Client: How can a nanobody grip a site that mixes greasy side chains, exposed backbone and charged groups? The target is the PIN domain-containing putative nucleic acid-binding protein from Chromatiaceae.

Target sequence: MKPSAFVDTGYWIALLDGRDQYHRVAKELLPRLLGSYRVVLSEFVLFETLTYLNCSVGRHDLAVRFLDKVAAGRFDIVEVGQPVKAQALALFRQYADKDFSVTDCCSFVVMRDAGIGCFAGFDAHFEQMGCVSLLKRS

Starting nanobody: QVQLVETGGGLVQPGGSLRLSCTASGFTFSKSIMTWYRQAPGKQRELVAVIVVSSGETNYTDSVRGRFTISRDNTKNMVYLQMNSLKPEDTAVYYCNVMLSSSWGQGTQVTVSS

Folding the sequences together gives this model.
């Protein structure tokens, strides 16, 4: 049984955009990520990634490529329903001194609820909240 | 409310061992993700080890992998950190916490020196 890993928006962008400063690091992790873990992301991470690739990176082709990978059924996409949204918004209100996005707060709730203690991404907020980065493991 | 009590710290020589304990309350332990952190003087608190209490799955930072072991006892709502092959660089105050909590215990001091 493979353990689960939560994969954040920053990892997907770094993996797919060859100009991203973390592209090489993201590519180097990919074989271990896919080979050793069940890959999990929330639907908010999915939508944030697609929007960023298309609108901020300006690469519709990369967004479609990501969407095609998701459609192939290789990743577990967690629906962000009302119970998760409510808890995420409560976290958002609670951590007024942090730069947490609402997407980050949803990710934290999803990880706790699914029993996922590690992530792939570059956002220090996940480590601040008690998750181990796969990029800091060999 | 979340309450965390860390014990088991002390002074040890390089190469020695210590076992830290964390007593936790104020949340459903069996469904939690528990983490050990450490903070050396003048540095930011850093993550050391994580355990998913329900499954027993563990993860470690590279600096402690192979030397430290996180474990839990579901019947006592306790988490442990077995620290072997201790180095001076491991000197810090060690804290446990539960994922998403902003509450902290007092921590337990670990000092590794000859």
């Amino acid at each position: 049984m493979k353990p689960s890993a939560f994969v954040d928006t920053g990892y997907w962008i770094a993996l797919l955009d060859g100009r991203d400063q973390y592209h090489r690091v993201a590519k180097e992790l990919l074989p271990r990520l896919l080979g050793s873990y069940r890959v999990v992301l929330s639907e908010f991470v999915l939508f944030e990634t697609l929007t960023y690739l298309n609108c901020s990176v300006g690469r519709h082709d990369l967004a479609v490529r990501f969407l095609d990978k998701v459609a192939a059924g290789r990743f577990d996409i967690v629906e962000v329903g009302q119970p998760v949204k409510a808890q995420a918004l409560a976290l958002f209100r609670q951590y007024a001194d942090k730069d947490f996005s609402v997407t980050d707060c949803c990710s934290f709730v999803v990880m706790r609820d699914a029993g996922i203690g590690c992530f792939a991404g570059f956002d220090a907020h996940f480590e601040q909240m008690g998750c181990v980065s796969l990029l800091k493991r060999s | 409310q979340v309450q965390l009590v860390e014990t088991g710290g002390g002074l040890v020589q390089p190469g020695g061992s210590l076992r830290l304990s964390c007593t936790a309350s104020g949340f459903t332990f069996s469904k939690s993700i528990m983490t050990w952190y450490r903070q050396a003087p003048g540095k930011q608190r850093e993550l050391v080890a994580v355990i998913v209490v329900s499954s027993g799955e563990t993860n470690y930072t590279d600096s402690v992998r192979g030397r430290f072991t996180i474990s839990r006892d579901n019947t006592k709502n306790m988490v442990y950190l077995q620290m072997n092959s201790l180095k001076p660089e491991d000197t810090a105050v060690y804290y446990c916490n539960v994922m998403l909590s902003s509450s902290w215990g007092q921590g337990t001091q670990v000092t590794v020196s000859s």

Consultant: It has to cover the greasy parts without leaving buried polar groups unpaired. None of these binders has been made or assayed, so every structure and effect is a prediction. Numbering runs sequentially along each chain, not by an antibody scheme.

Client: With the starting nanobody as the running best, what do M99->Y, L100->Y and S101->Y do in CDR3?

Consultant: Together they are predicted to diminish binding. M99 originally rests against target F108, M111, R112 and C131, L100 against target L91, F108, R112 and M129, and S101 grazes target Y95. The variant has no reliable pose, so crowding by the rings is only a guess.

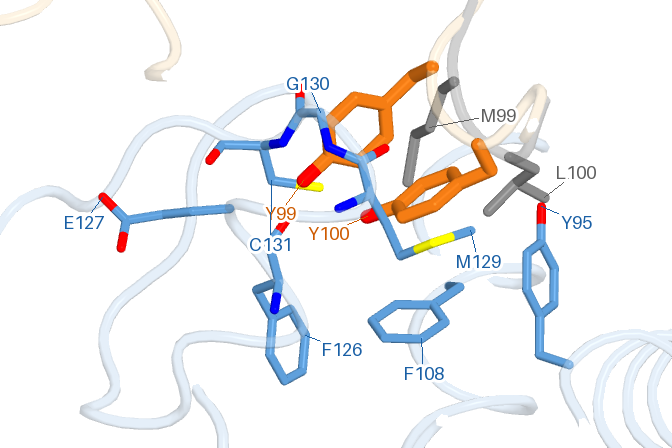
L100->Y and M99->Y overlaid on the earlier pose near target Y95, F108 and M129, with old side chains gray, new ones orange and target residues blue. Only one of the repeated predictions is pictured each time, with dashes for its possible hydrogen bonds; the text follows the consensus of the predictions, so the two can differ.

Client: What about E57->R in CDR2, with L100->F and S102->G?

Consultant: That set is predicted to be harmful. It alters the residues touching target P3, F108 and Y95 respectively, but the new placement is too uncertain to blame any one mutation.

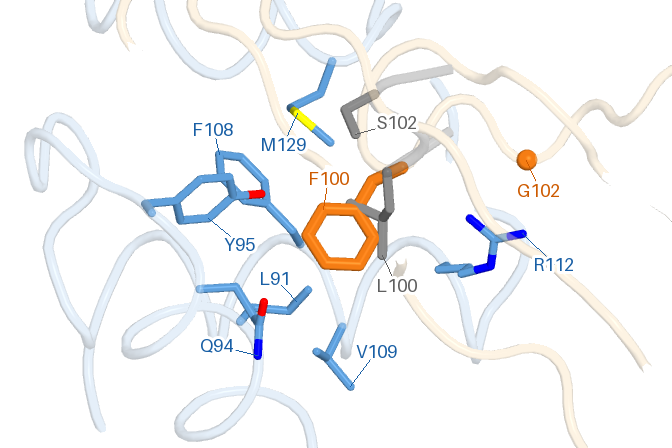
L100->F and S102->G near target Q94, Y95 and F108.

Client: And L100->F alone?

Consultant: It is predicted to destabilize the complex. No dependable pose emerges, but a rigid ring may not fit where leucine nestles between target L91 and F108.

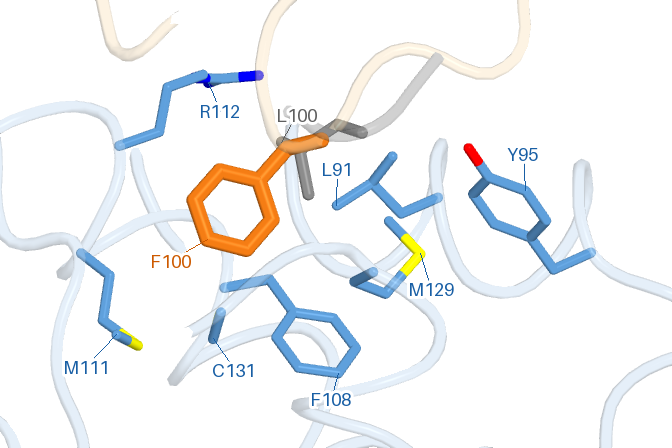
L100->F near target L91, F108 and R112.

Client: How do E57->L, L100->Y and S102->Q fare?

Consultant: They are predicted to diminish binding. The residues facing target P3 and Y95 change, and position 100 again carries a ring, but the new contacts cannot be established.

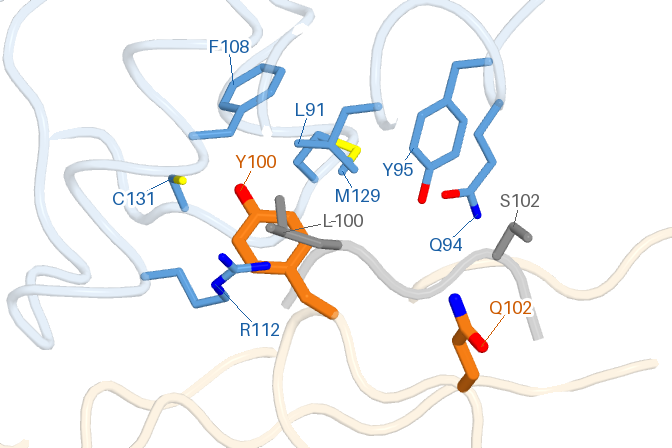
L100->Y and S102->Q near target Q94, Y95 and F108.

Client: What does L100->V do?

Consultant: This mutation is predicted to be harmful. Valine is shorter and may not reach leucine's target partners, though the pose is too doubtful to tell.

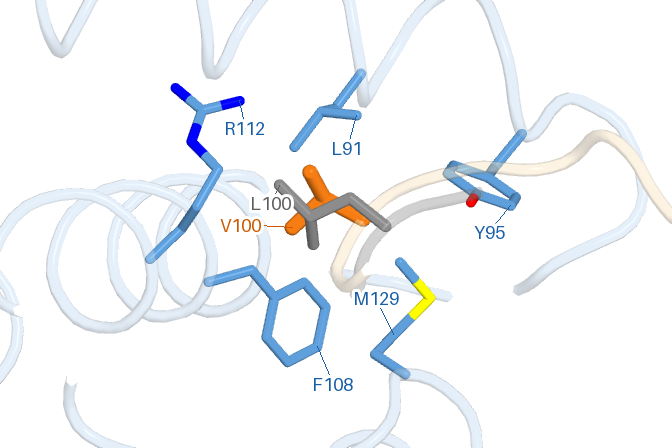
L100->V near target L91, F108 and M129.

Client: And V50->I, in CDR2?

Consultant: The complex is predicted to be destabilized. V50 lies against target V132, perhaps with no room for another carbon, but isoleucine's position remains unresolved.

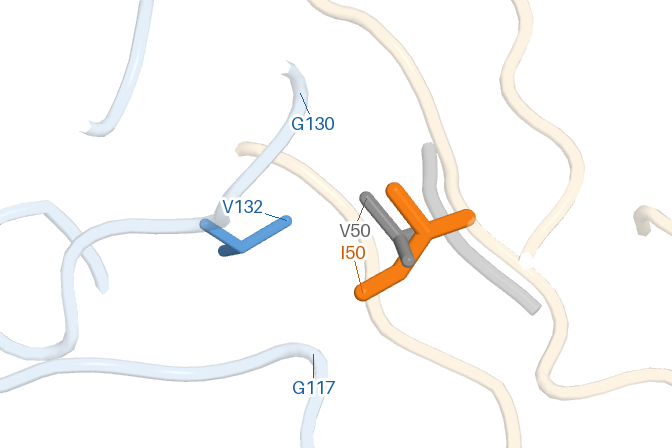
V50->I near target G117, G130 and V132.

Client: What happens with L100->A?

Consultant: Binding is predicted to diminish. There is no trustworthy pose, but a lone methyl would presumably leave much of leucine's hydrophobic niche empty.

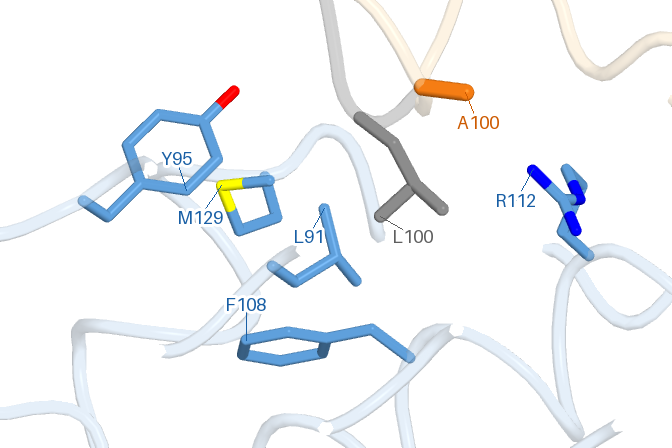
L100->A overlaid on the earlier pose near target L91, F108 and M129.

Client: How about M99->W, L100->F and S102->T?

Consultant: The combination is predicted to be harmful. Bulky rings replace the flexible side chains that share target F108 and R112. Without a settled pose, the individual effects stay unclear.

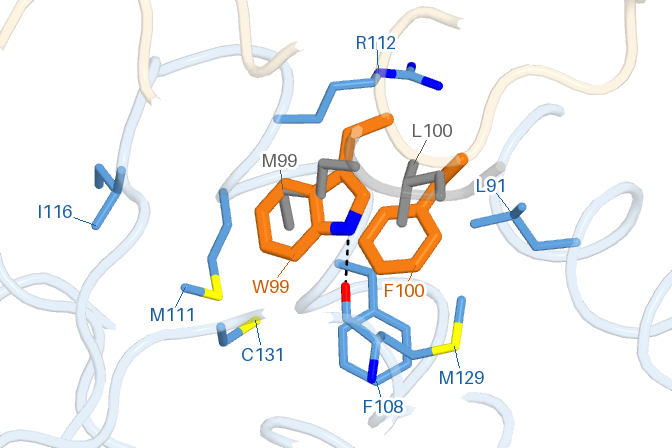
M99->W and L100->F near target F108, M111 and R112.

Client: What does N59->Y do in CDR2?

Consultant: It is predicted to boost binding greatly, and this variant becomes the running best. Asparagine touches target C118 and V132, while tyrosine keeps both and reaches target G117. Its flat ring probably covers this nonpolar patch better than a small amide. Elsewhere, binder R65 meets target S138, and binder S102 gains a hydrogen bond to target Q94.

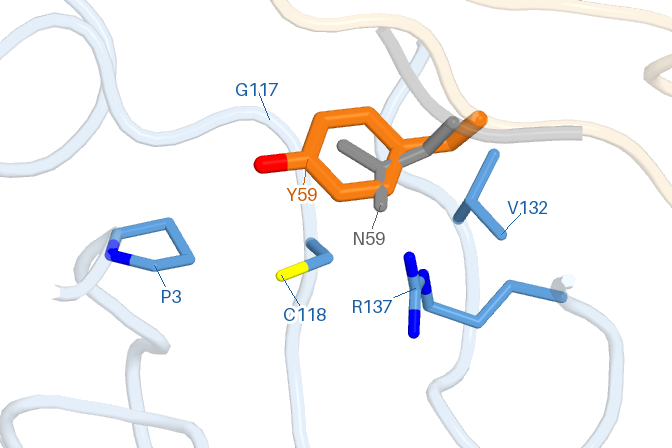
N59->Y near target G117, C118 and V132.

Client: From there, what about Y59->W?

Consultant: That is predicted to destabilize the complex severely. The model cannot place this variant with confidence. Tryptophan's fused rings may be too broad for tyrosine's spot beside target G117, C118 and V132.

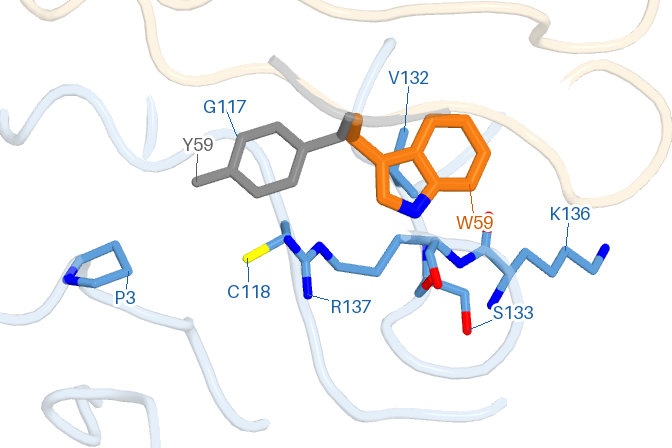
Y59->W overlaid on the earlier pose near target G117, C118 and V132.

Client: And S101->W?

Consultant: It is predicted to be very harmful. In the running best, S101 forms a hydrogen bond to target Y95 through its backbone. A bulky side chain might disturb that loop geometry, though no firm pose shows it.

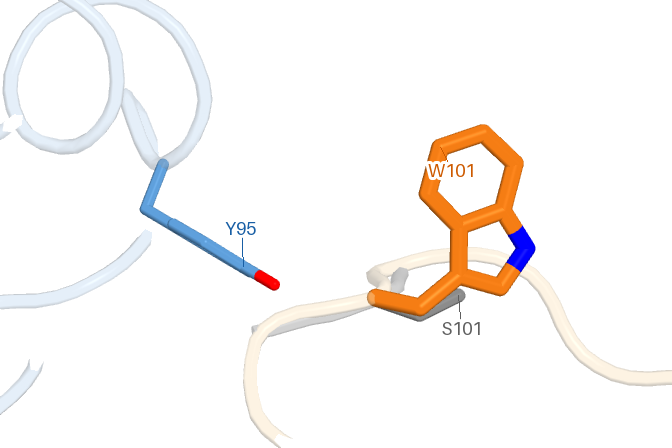
S101->W near target Y95.

Client: What of T35->S in CDR1, with Y59->F and S102->K?

Consultant: Together they are predicted to stabilize the complex, giving a new running best. F59 keeps tyrosine's contacts, so the hydroxyl looks dispensable. K102 retains serine's contact and backbone hydrogen bond with target Y95, lies along target Q94, bonds to its backbone, and adds a salt bridge to target D97. Meanwhile, S35 gives up threonine's hydrogen bond to the backbone of target G130, and binder L100 loses its bond to target Y95. The salt bridge is a plausible benefit, but no mutation is isolated.

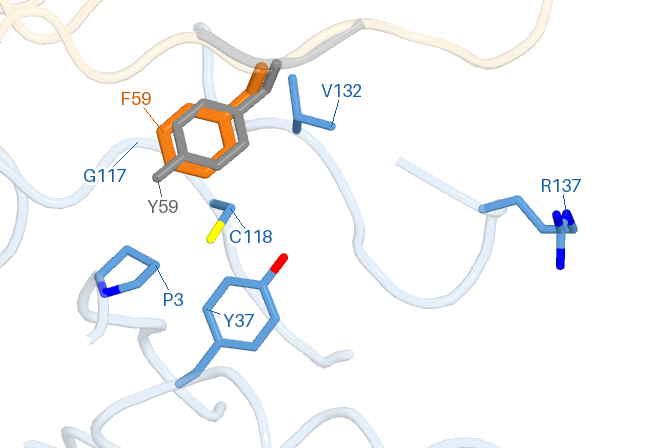
Y59->F near target G117, C118 and V132.

Client: What does L100->V do in this background?

Consultant: Binding is predicted to diminish sharply. Leucine now touches target L91, F108, V109 and R112, and valine trades V109 for M129. Binder M99 also loses target F108, binder D62 loses target R137, and the K102 salt bridge disappears. The shorter side chain may shift how the whole nanobody sits.

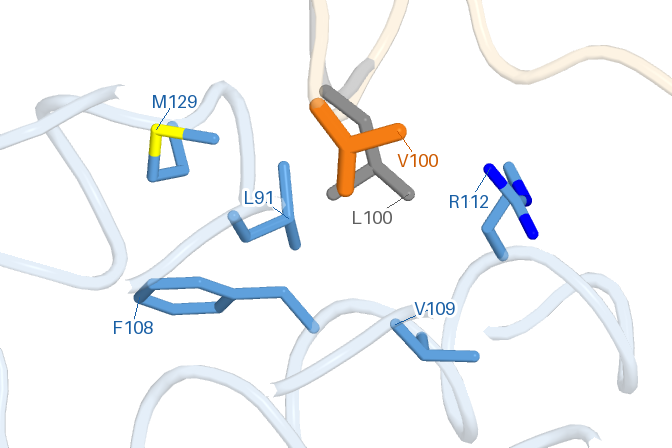
L100->V near target F108, V109 and M129.

Client: And K31->E in CDR1, with E57->I and L100->V?

Consultant: That variant is predicted to be very harmful. K31 only brushes target R112, and E57 touches target P3. The new arrangement is uncertain, and L100->V could account for the loss by itself.

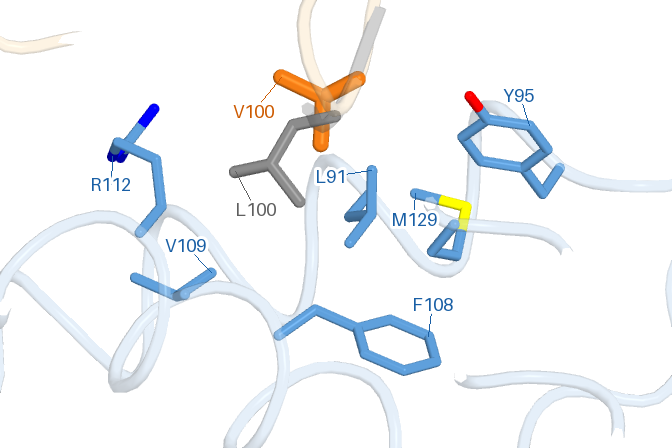
L100->V overlaid on the earlier pose near target L91, F108 and V109.

Client: How do K31->T, S35->T and K102->D fare?

Consultant: They are predicted to destabilize the complex greatly. T31 makes no lasting contact, T35 restores the bond to target G130, and binder L100 gains backbone bonds to target Y95 and M129. However, binder S101 loses its bond to target Y95, and D102 loses target Q94 and puts negative charge beside target D97. Repulsion replacing a salt bridge is a likely contributor, though it is not isolated.

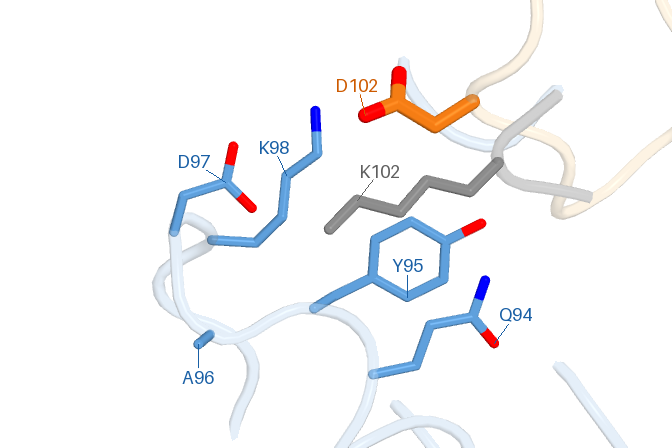
K102->D near target Q94, Y95 and D97.

Client: What about V50->Q, M99->I and K102->L?

Consultant: These are predicted to diminish binding. Q50 adds contact with target G117 and a hydrogen bond to the backbone of target G130, but binder framework Y37 loses its bonds to the backbone of target Q128 and G130. I99 lets go of target F108 and M111. L102 touches target Y95, K98 and M129 but cannot form the salt bridge. The losses seem to outweigh the gains, even with new backbone bonds from binder L100.

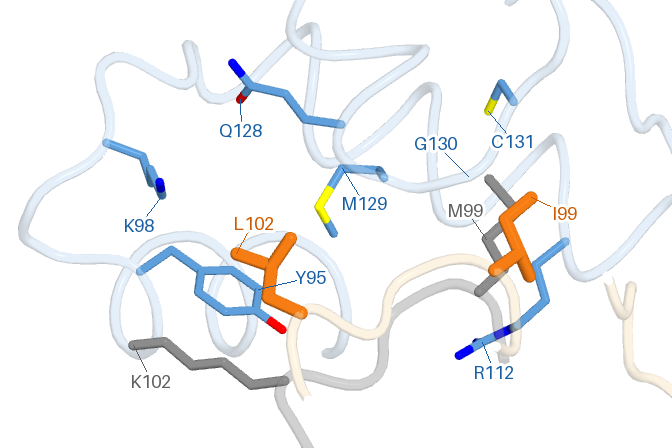
M99->I and K102->L near target Y95, R112 and M129.

Client: And L100->P?

Consultant: Proline is predicted to be very harmful. It keeps target L91, touches M129 and makes a backbone bond to Y95, but abandons F108, V109 and R112. Binder E57, D62 and M99 lose contacts too. Its short, constrained ring probably cannot fill leucine's place.

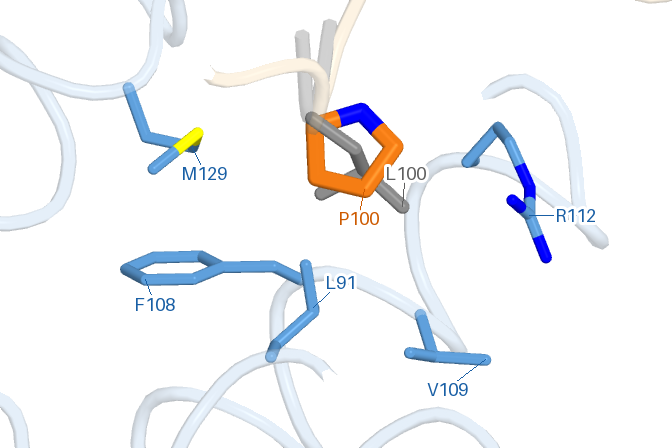
L100->P near target L91, F108 and V109.

Client: Which design comes out best overall?

Consultant: The one carrying T35->S, N59->F and S102->K. It is predicted to bind far better than the start, with moderate confidence in its interface.

Final design: QVQLVETGGGLVQPGGSLRLSCTASGFTFSKSIMSWYRQAPGKQRELVAVIVVSSGETFYTDSVRGRFTISRDNTKNMVYLQMNSLKPEDTAVYYCNVMLSKSWGQGTQVTVSS

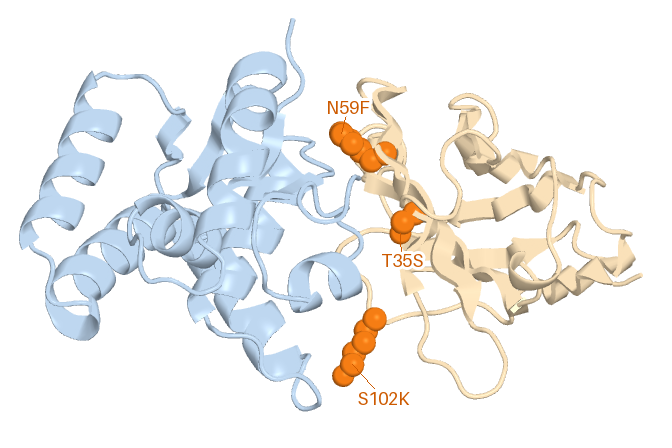
The final complex, with the target pale blue, the binder pale orange and side chains that differ from the start as orange spheres.

Client: So what does this target want from a binder?

Consultant: The predictions favor leucine at binder position 100, against target L91, F108, V109 and R112, and a single aromatic ring at 59, over target G117, C118 and V132. They also favor keeping V50 and S101 small. Methionine at 99 and a positive charge at 102, near target D97, look useful, though that evidence comes only from combined mutations. Framework Y37 and L47 complete the modelled interface around target G130. The predictions argue against shorter or aromatic side chains at 100, tryptophan at 59 or 101, isoleucine at 50 and, more tentatively, a negative charge at 102.